Scientist: The binder covers a surface of uracil-DNA glycosylase from Betaproteobacteria made of a short strand, nearby loops and one side of a helix.

The target sequence is MATKPEEQLADCNNCAHYYITHDVNFRYGCRALDFKSQRQPILVVIEASGQQCHFFQQKEPRQE

The starting design, an 83-residue minibinder, is SMKELLKKVADEIIEAMKETGEATSETVNAVINKYLKEAVKKGNQKAIAMITKLQVRIYMVIKQAPKPEPKVIEQIKQIAQNQ

The two are predicted to dock like this:
């Protein structure tokens, strides 16, 4: 039986590589693949590769 | 005409790779950004989506093989033709 309450999420909102750009035409950015997009970058990655994002890196929860 | 555009973008990327001797995201993005700027100016949302998809697919190839060897160039050509 799976007892792990935590799951690794391949979601840009939780990804360290994700950022909001200053470009009104390409508001969403991914530092891992060095591109900007009009939609969440993971959607572009899935459409381009047919697979989940392999570059996901969980964000650090700390503020400093 | 979308296929013609994507082929043109890919061919310019390949030429830039041959000129620089490198298959890096910087080389790819210099060409990609030129075409994205034109597509935005024209309001061509389909071209924007397709060029961005092409950008990501090419990056996945060059990340594994950062030199413009014939195998890499052929993969880029196939990506543009099949998209």
């Amino acid at each position: 039986m799976a007892t792990k309450p935590e799951e690794q999420l391949a979601d840009c909102n939780n990804c360290a590589h994700y950022y909001i750009t200053h470009d009104v035409n390409f508001r969403y950015g991914c530092r891992a693949l060095d591109f900007k997009s009009q939609r969440q970058p993971i959607l572009v990655v899935i459409e381009a590769s047919g697979q989940q994002c392999h570059f996901f890196q969980q964000k650090e929860p700390r503020q400093e | 005409s979308m296929k013609e555009l994507l082929k043109k973008v890919a061919d310019e990327i390949i030429e830039a790779m041959k000129e620089t001797g490198e298959a890096t995201s910087e080389t790819v993005n210099a060409v990609i950004n030129k075409y994205l700027k034109e597509a935005v100016k024209k309001g061509n949302q389909k071209a924007i989506a397709m060029i961005t998809k092409l950008q990501v697919r090419i990056y996945m190839v060059i990340k594994q093989a950062p030199k413009p060897e014939p195998k890499v160039i052929e993969q880029i050509k196939q990506i543009a033709q099949n998209q």

How do they meet?

Colleague: The binder's second helix lies against target Asn25, Phe26 and Asp34, while its third covers a largely hydrophobic stretch including target Leu33, Phe35, Val45 and Ala48. All structures and binding outcomes here are computed, with nothing measured experimentally. Each replacement is made in the working design, the best binder so far.

Scientist: Would arginine 57 to isoleucine strengthen the binder's grip?

Colleague: No, the predicted grip is far weaker. Arg57, on the third helix, rests against target Ala48 and hydrogen-bonds to its backbone. An isoleucine side chain cannot make that bond, which may matter, but this design has no reliable placement on the target to inspect.

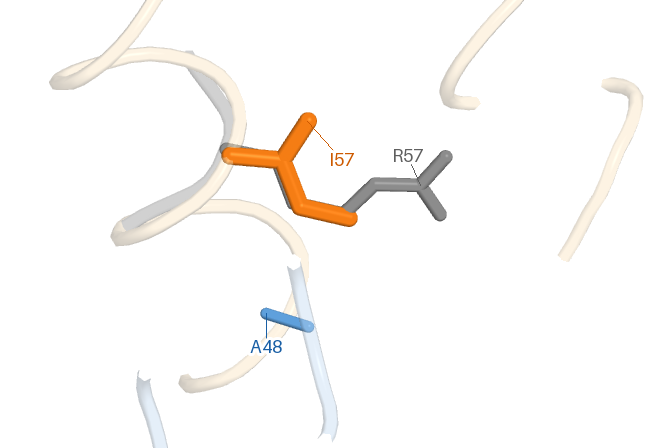
Arginine 57 to isoleucine beside target Ala48, with the old side chain gray, the new one orange and target residues blue. The close-ups each come from a single predicted structure, whose polar contacts are dashed; the discussion ignores those that don't recur across predictions.

Scientist: Does binding rise after arginine 57 to leucine?

Colleague: No, it is predicted to fall sharply, and the binding arrangement is again uncertain. Leucine branches differently from isoleucine, so their shared lack of a long, polar side chain may be the problem.

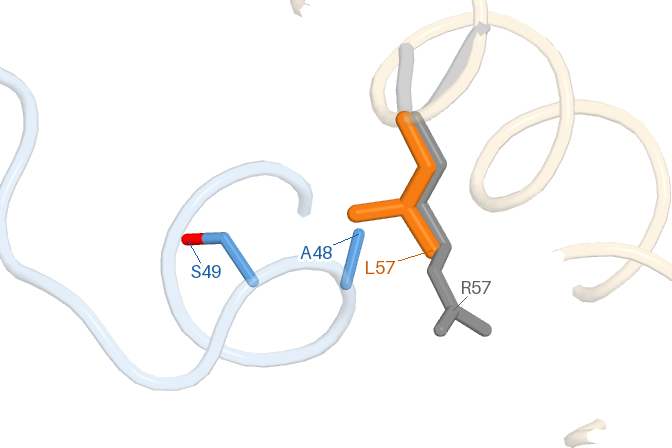
Arginine 57 to leucine, with target Ala48 and Ser49.

Scientist: What is the expected outcome of lysine 37 to glutamate?

Colleague: Binding is likely much impaired. Lys37, on the binder's second helix, has no lasting contact with the target, yet reversing its charge leaves no convincing complex. The contacts don't explain this.

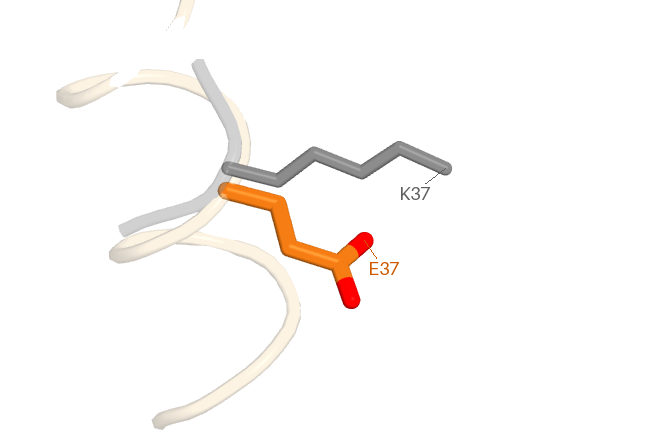
Lysine 37 to glutamate, with no target residue near enough to draw.

Scientist: Threonine 52 to alanine: good idea or bad idea for binding?

Colleague: Bad idea; predicted binding drops steeply. Thr52, on the third helix, leans on target Phe35. Alanine may be too small to cover that ring, though the new contacts cannot be read with confidence.

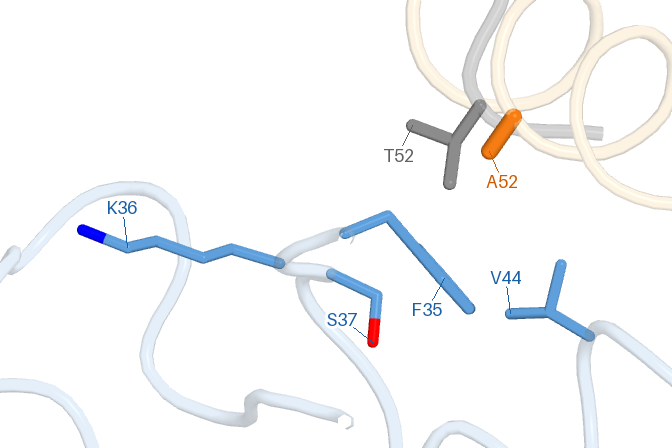
Threonine 52 to alanine among target Phe35, Lys36, Ser37 and Val44.

Scientist: Would glutamine 55 to isoleucine tighten the hold?

Colleague: No, the modelled hold is much looser, with no settled position for the binder. Gln55, a helical turn further on, also touches target Phe35. Perhaps flexible glutamine follows that ring better than branched isoleucine can.

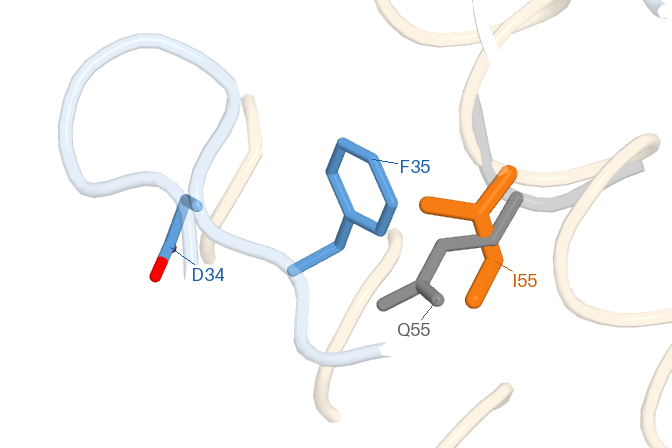
Glutamine 55 to isoleucine, with target Asp34 and Phe35.

Scientist: Tell me whether binding rises after asparagine 29 to leucine.

Colleague: No, computed binding falls a long way. From the second helix, Asn29 hydrogen-bonds to both the side chain and backbone of target Asp34. Leucine is similar in size but lacks the amide, which plausibly explains why no dependable complex emerges.

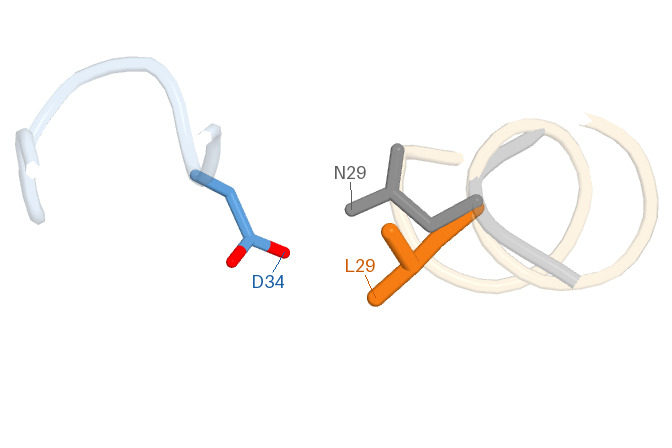
Asparagine 29 to leucine near target Asp34, overlaid on the earlier design's pose.

Scientist: How should arginine 57 to lysine compare with the working design?

Colleague: It is expected to bind less well. Lysine still touches target Ala48, and binder Lys53 gains contact with target Glu47, but the backbone hydrogen bond disappears. Keeping a long, positive side chain may be why it costs less than the hydrophobic replacements.

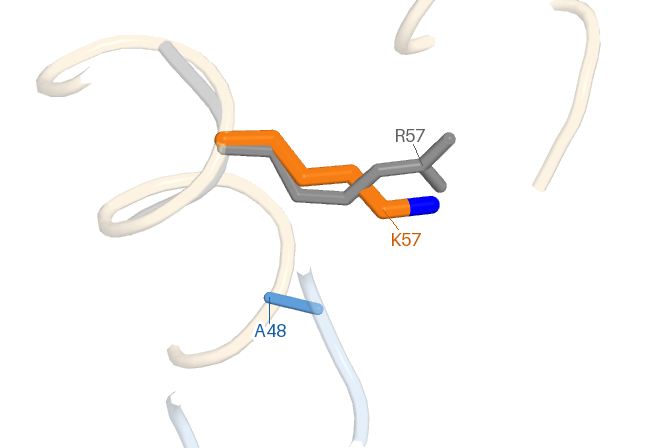
Arginine 57 to lysine beside target Ala48.

Scientist: Is valine 56 to lysine a good or bad idea?

Colleague: Bad; predicted affinity drops greatly, and the docking becomes unclear. Val56, on the third helix, nestles among target Phe35, Val45 and Ala48. Burying a long, charged side chain in that hydrophobic patch is probably costly.

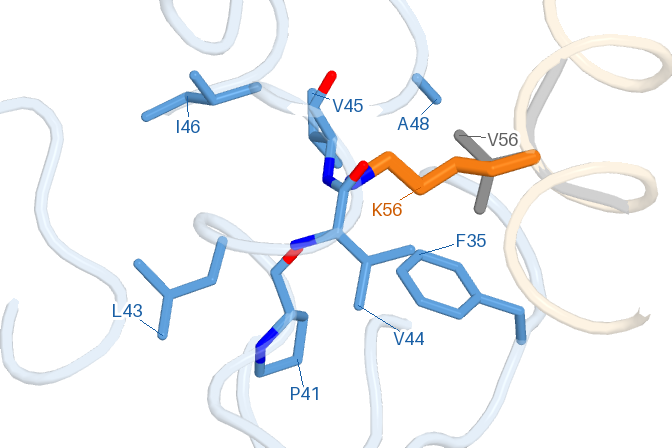
Valine 56 to lysine, overlaid on the earlier design's pose, with target residues including Phe35, Val44, Val45 and Ala48.

Scientist: Would isoleucine 48 to leucine strengthen the grip?

Colleague: No, it is predicted to weaken it severely. Ile48, early in the third helix, sits against target Phe26 and Gln38. Leucine is just as large and also hydrophobic, so shape may matter, but there is no trustworthy arrangement to confirm that.

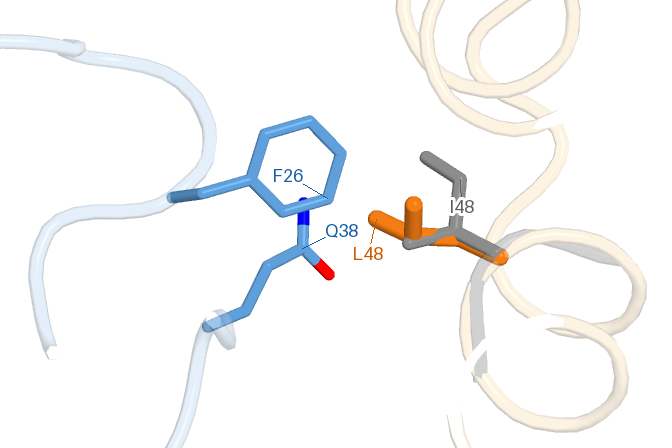
Isoleucine 48 to leucine near target Phe26 and Gln38, overlaid on the earlier design's pose.

Scientist: Does binding go up with serine 25 to asparagine?

Colleague: No, modelled binding falls heavily and the interface is unresolved. Binder Ser25, on the second helix, touches and hydrogen-bonds to target Asp34. Asparagine can donate hydrogen bonds too, but may be too long for this spacing.

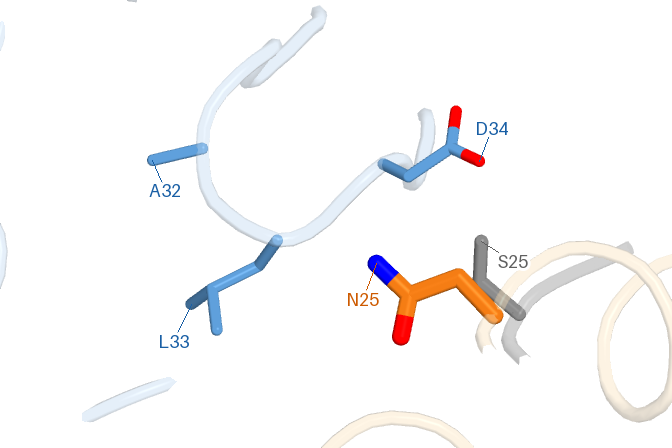
Serine 25 to asparagine, with target Ala32, Leu33 and Asp34.

Scientist: What should we expect from isoleucine 48 to glutamate?

Colleague: Much poorer predicted binding, without a well-defined complex. Glutamate puts a charge where isoleucine meets target Phe26 and Gln38, probably a poor match for the aromatic ring. The starting sequence remains the working design.

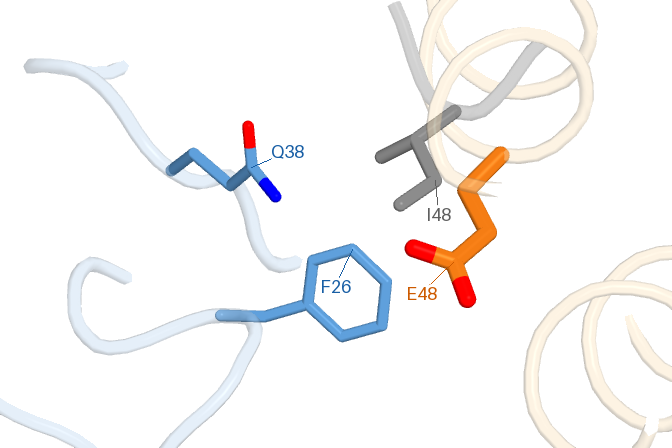
Isoleucine 48 to glutamate, with target Phe26 and Gln38.

Scientist: Leucine 36 to lysine: good idea or bad?

Colleague: Good idea; predicted affinity rises, and this becomes the working design. Leu36, on the second helix, contacts target Phe26. Lysine keeps that contact and adds a hydrogen bond to the backbone of the target's own Lys36. Its hydrocarbon stem apparently stands in for leucine while its amino tip reaches the strand.

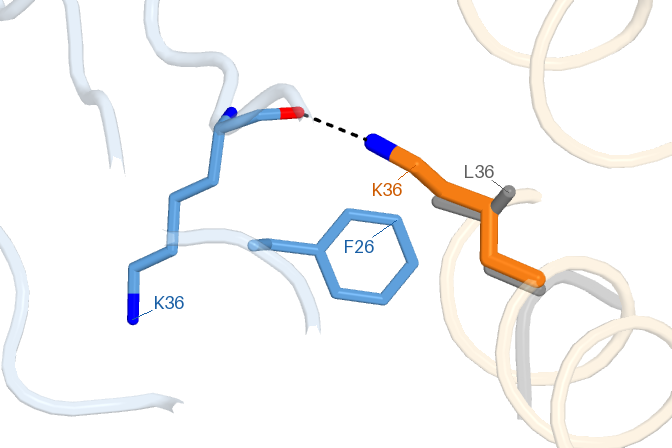
Binder leucine 36 to lysine, with target Phe26 and target Lys36.

Scientist: On that background, would arginine 57 to leucine improve the hold?

Colleague: No, the computed hold weakens. In this working design, Arg57 touches target Ala48 without the hydrogen bond. Leucine touches target Ala48 and Ser49, and binder Lys53 gains a salt bridge to target Glu47, but binder Val56 loses contact with target Val44. So that hydrogen bond cannot be arginine's whole advantage; it may also help seat the helix.

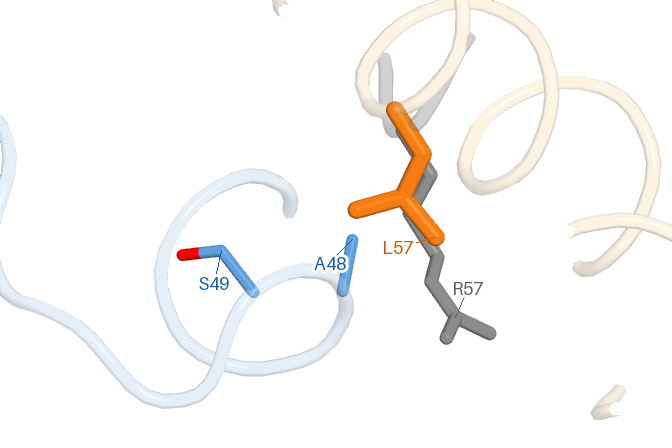
Arginine 57 to leucine beside target Ala48 and Ser49.

Scientist: Does binding rise if lysine 37 to glutamate is made now?

Colleague: No, predicted binding stays about flat, so Lys37 is kept. Neither side chain engages the target consistently. The earlier large penalty may reflect a fragile starting interface more than a need for lysine here.

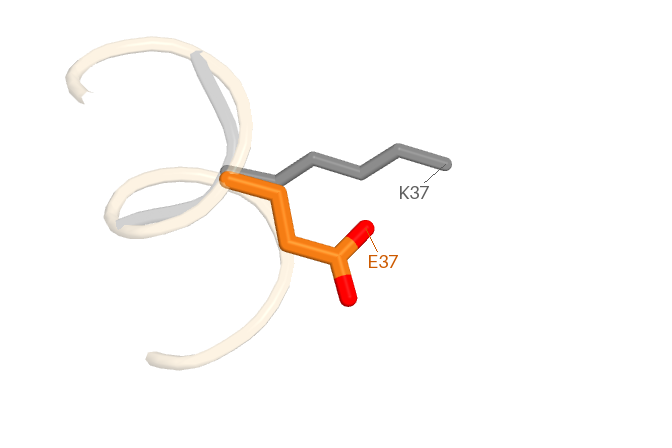
Lysine 37 to glutamate, with no target residue within drawing range.

Scientist: What is the expected outcome of tyrosine 59 to isoleucine?

Colleague: Predicted binding is greatly improved, and the replacement joins Lys36 in the working design. Tyr59, on the third helix, touches target Leu33 and hydrogen-bonds to the backbone of target Ala32. Isoleucine keeps the Leu33 contact, while binder Lys63 takes over bonding to Ala32 and leaves target Phe55. Binder Asn29 also loses its bond to the side chain of target Asp34. A compact hydrophobic residue may fit Leu33 better and make room for Lys63, outweighing those losses.

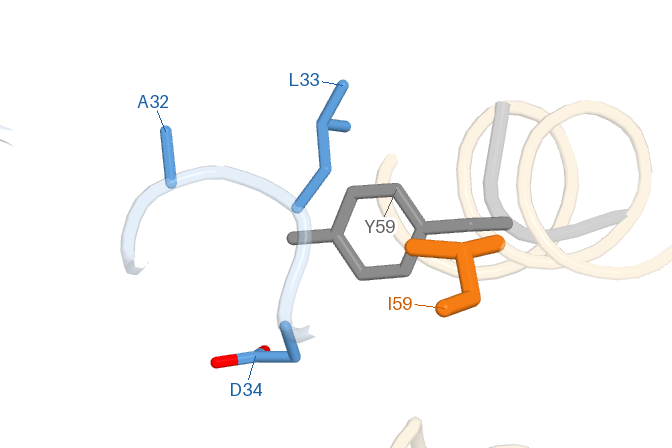
Tyrosine 59 to isoleucine, with target Ala32, Leu33 and Asp34.

Scientist: Isoleucine 48 to leucine in this design: good or bad for binding?

Colleague: Bad; modelled binding drops, so Ile48 stays. Leucine still reaches target Phe26 and Gln38, but binder Thr52 loses contact with target Phe35 and Val44. The altered branching seems to disturb packing one turn along the helix.

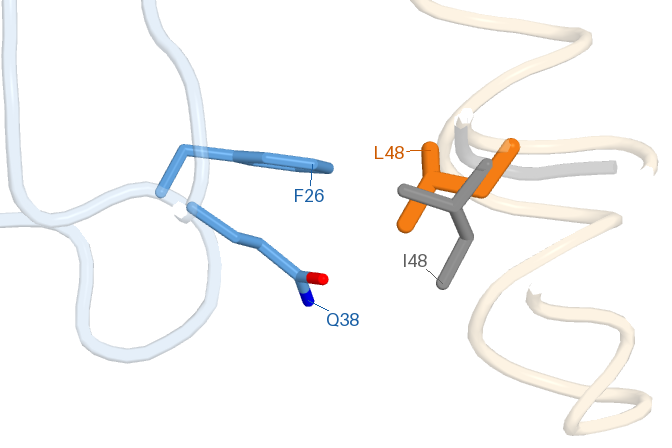
Isoleucine 48 to leucine beside target Phe26 and Gln38.

Scientist: Which design is best overall?

Colleague: The one combining leucine 36 to lysine with tyrosine 59 to isoleucine. It is predicted to bind far better than the start, with a confidently modelled interface.

Its sequence is SMKELLKKVADEIIEAMKETGEATSETVNAVINKYKKEAVKKGNQKAIAMITKLQVRIIMVIKQAPKPEPKVIEQIKQIAQNQ

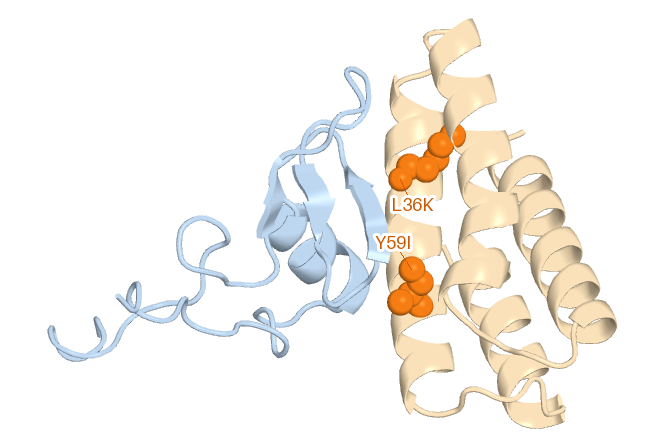
The whole final complex, with the target pale blue, the binder pale orange and side chains that differ from the start as orange spheres.

Scientist: So what does this target want from a binder?

Colleague: The predictions favor close-fitting packing with polar groups around it. On the binder's third helix, that means branched Ile48 against target Phe26, Thr52 and flexible Gln55 against target Phe35, hydrophobic Val56 between that ring and the target helix, compact Ile59 on target Leu33, and long Arg57 over target Ala48.

Around these, they favor hydrogen bonds: binder Ser25 and Asn29 to target Asp34, binder Lys36 to the strand's backbone, and binder Lys63 to the backbone of target Ala32, alongside its salt bridge to Asp34.

They disfavor glutamate at binder position 48, lysine at 56, shrinking 52, enlarging 25, and the hydrophobic replacements tried at 29, 55 and 57. Most of those warnings come only from the apparently fragile starting design. The preferences for Ile48 and Arg57 over leucine are firmer, because they persist in improved designs.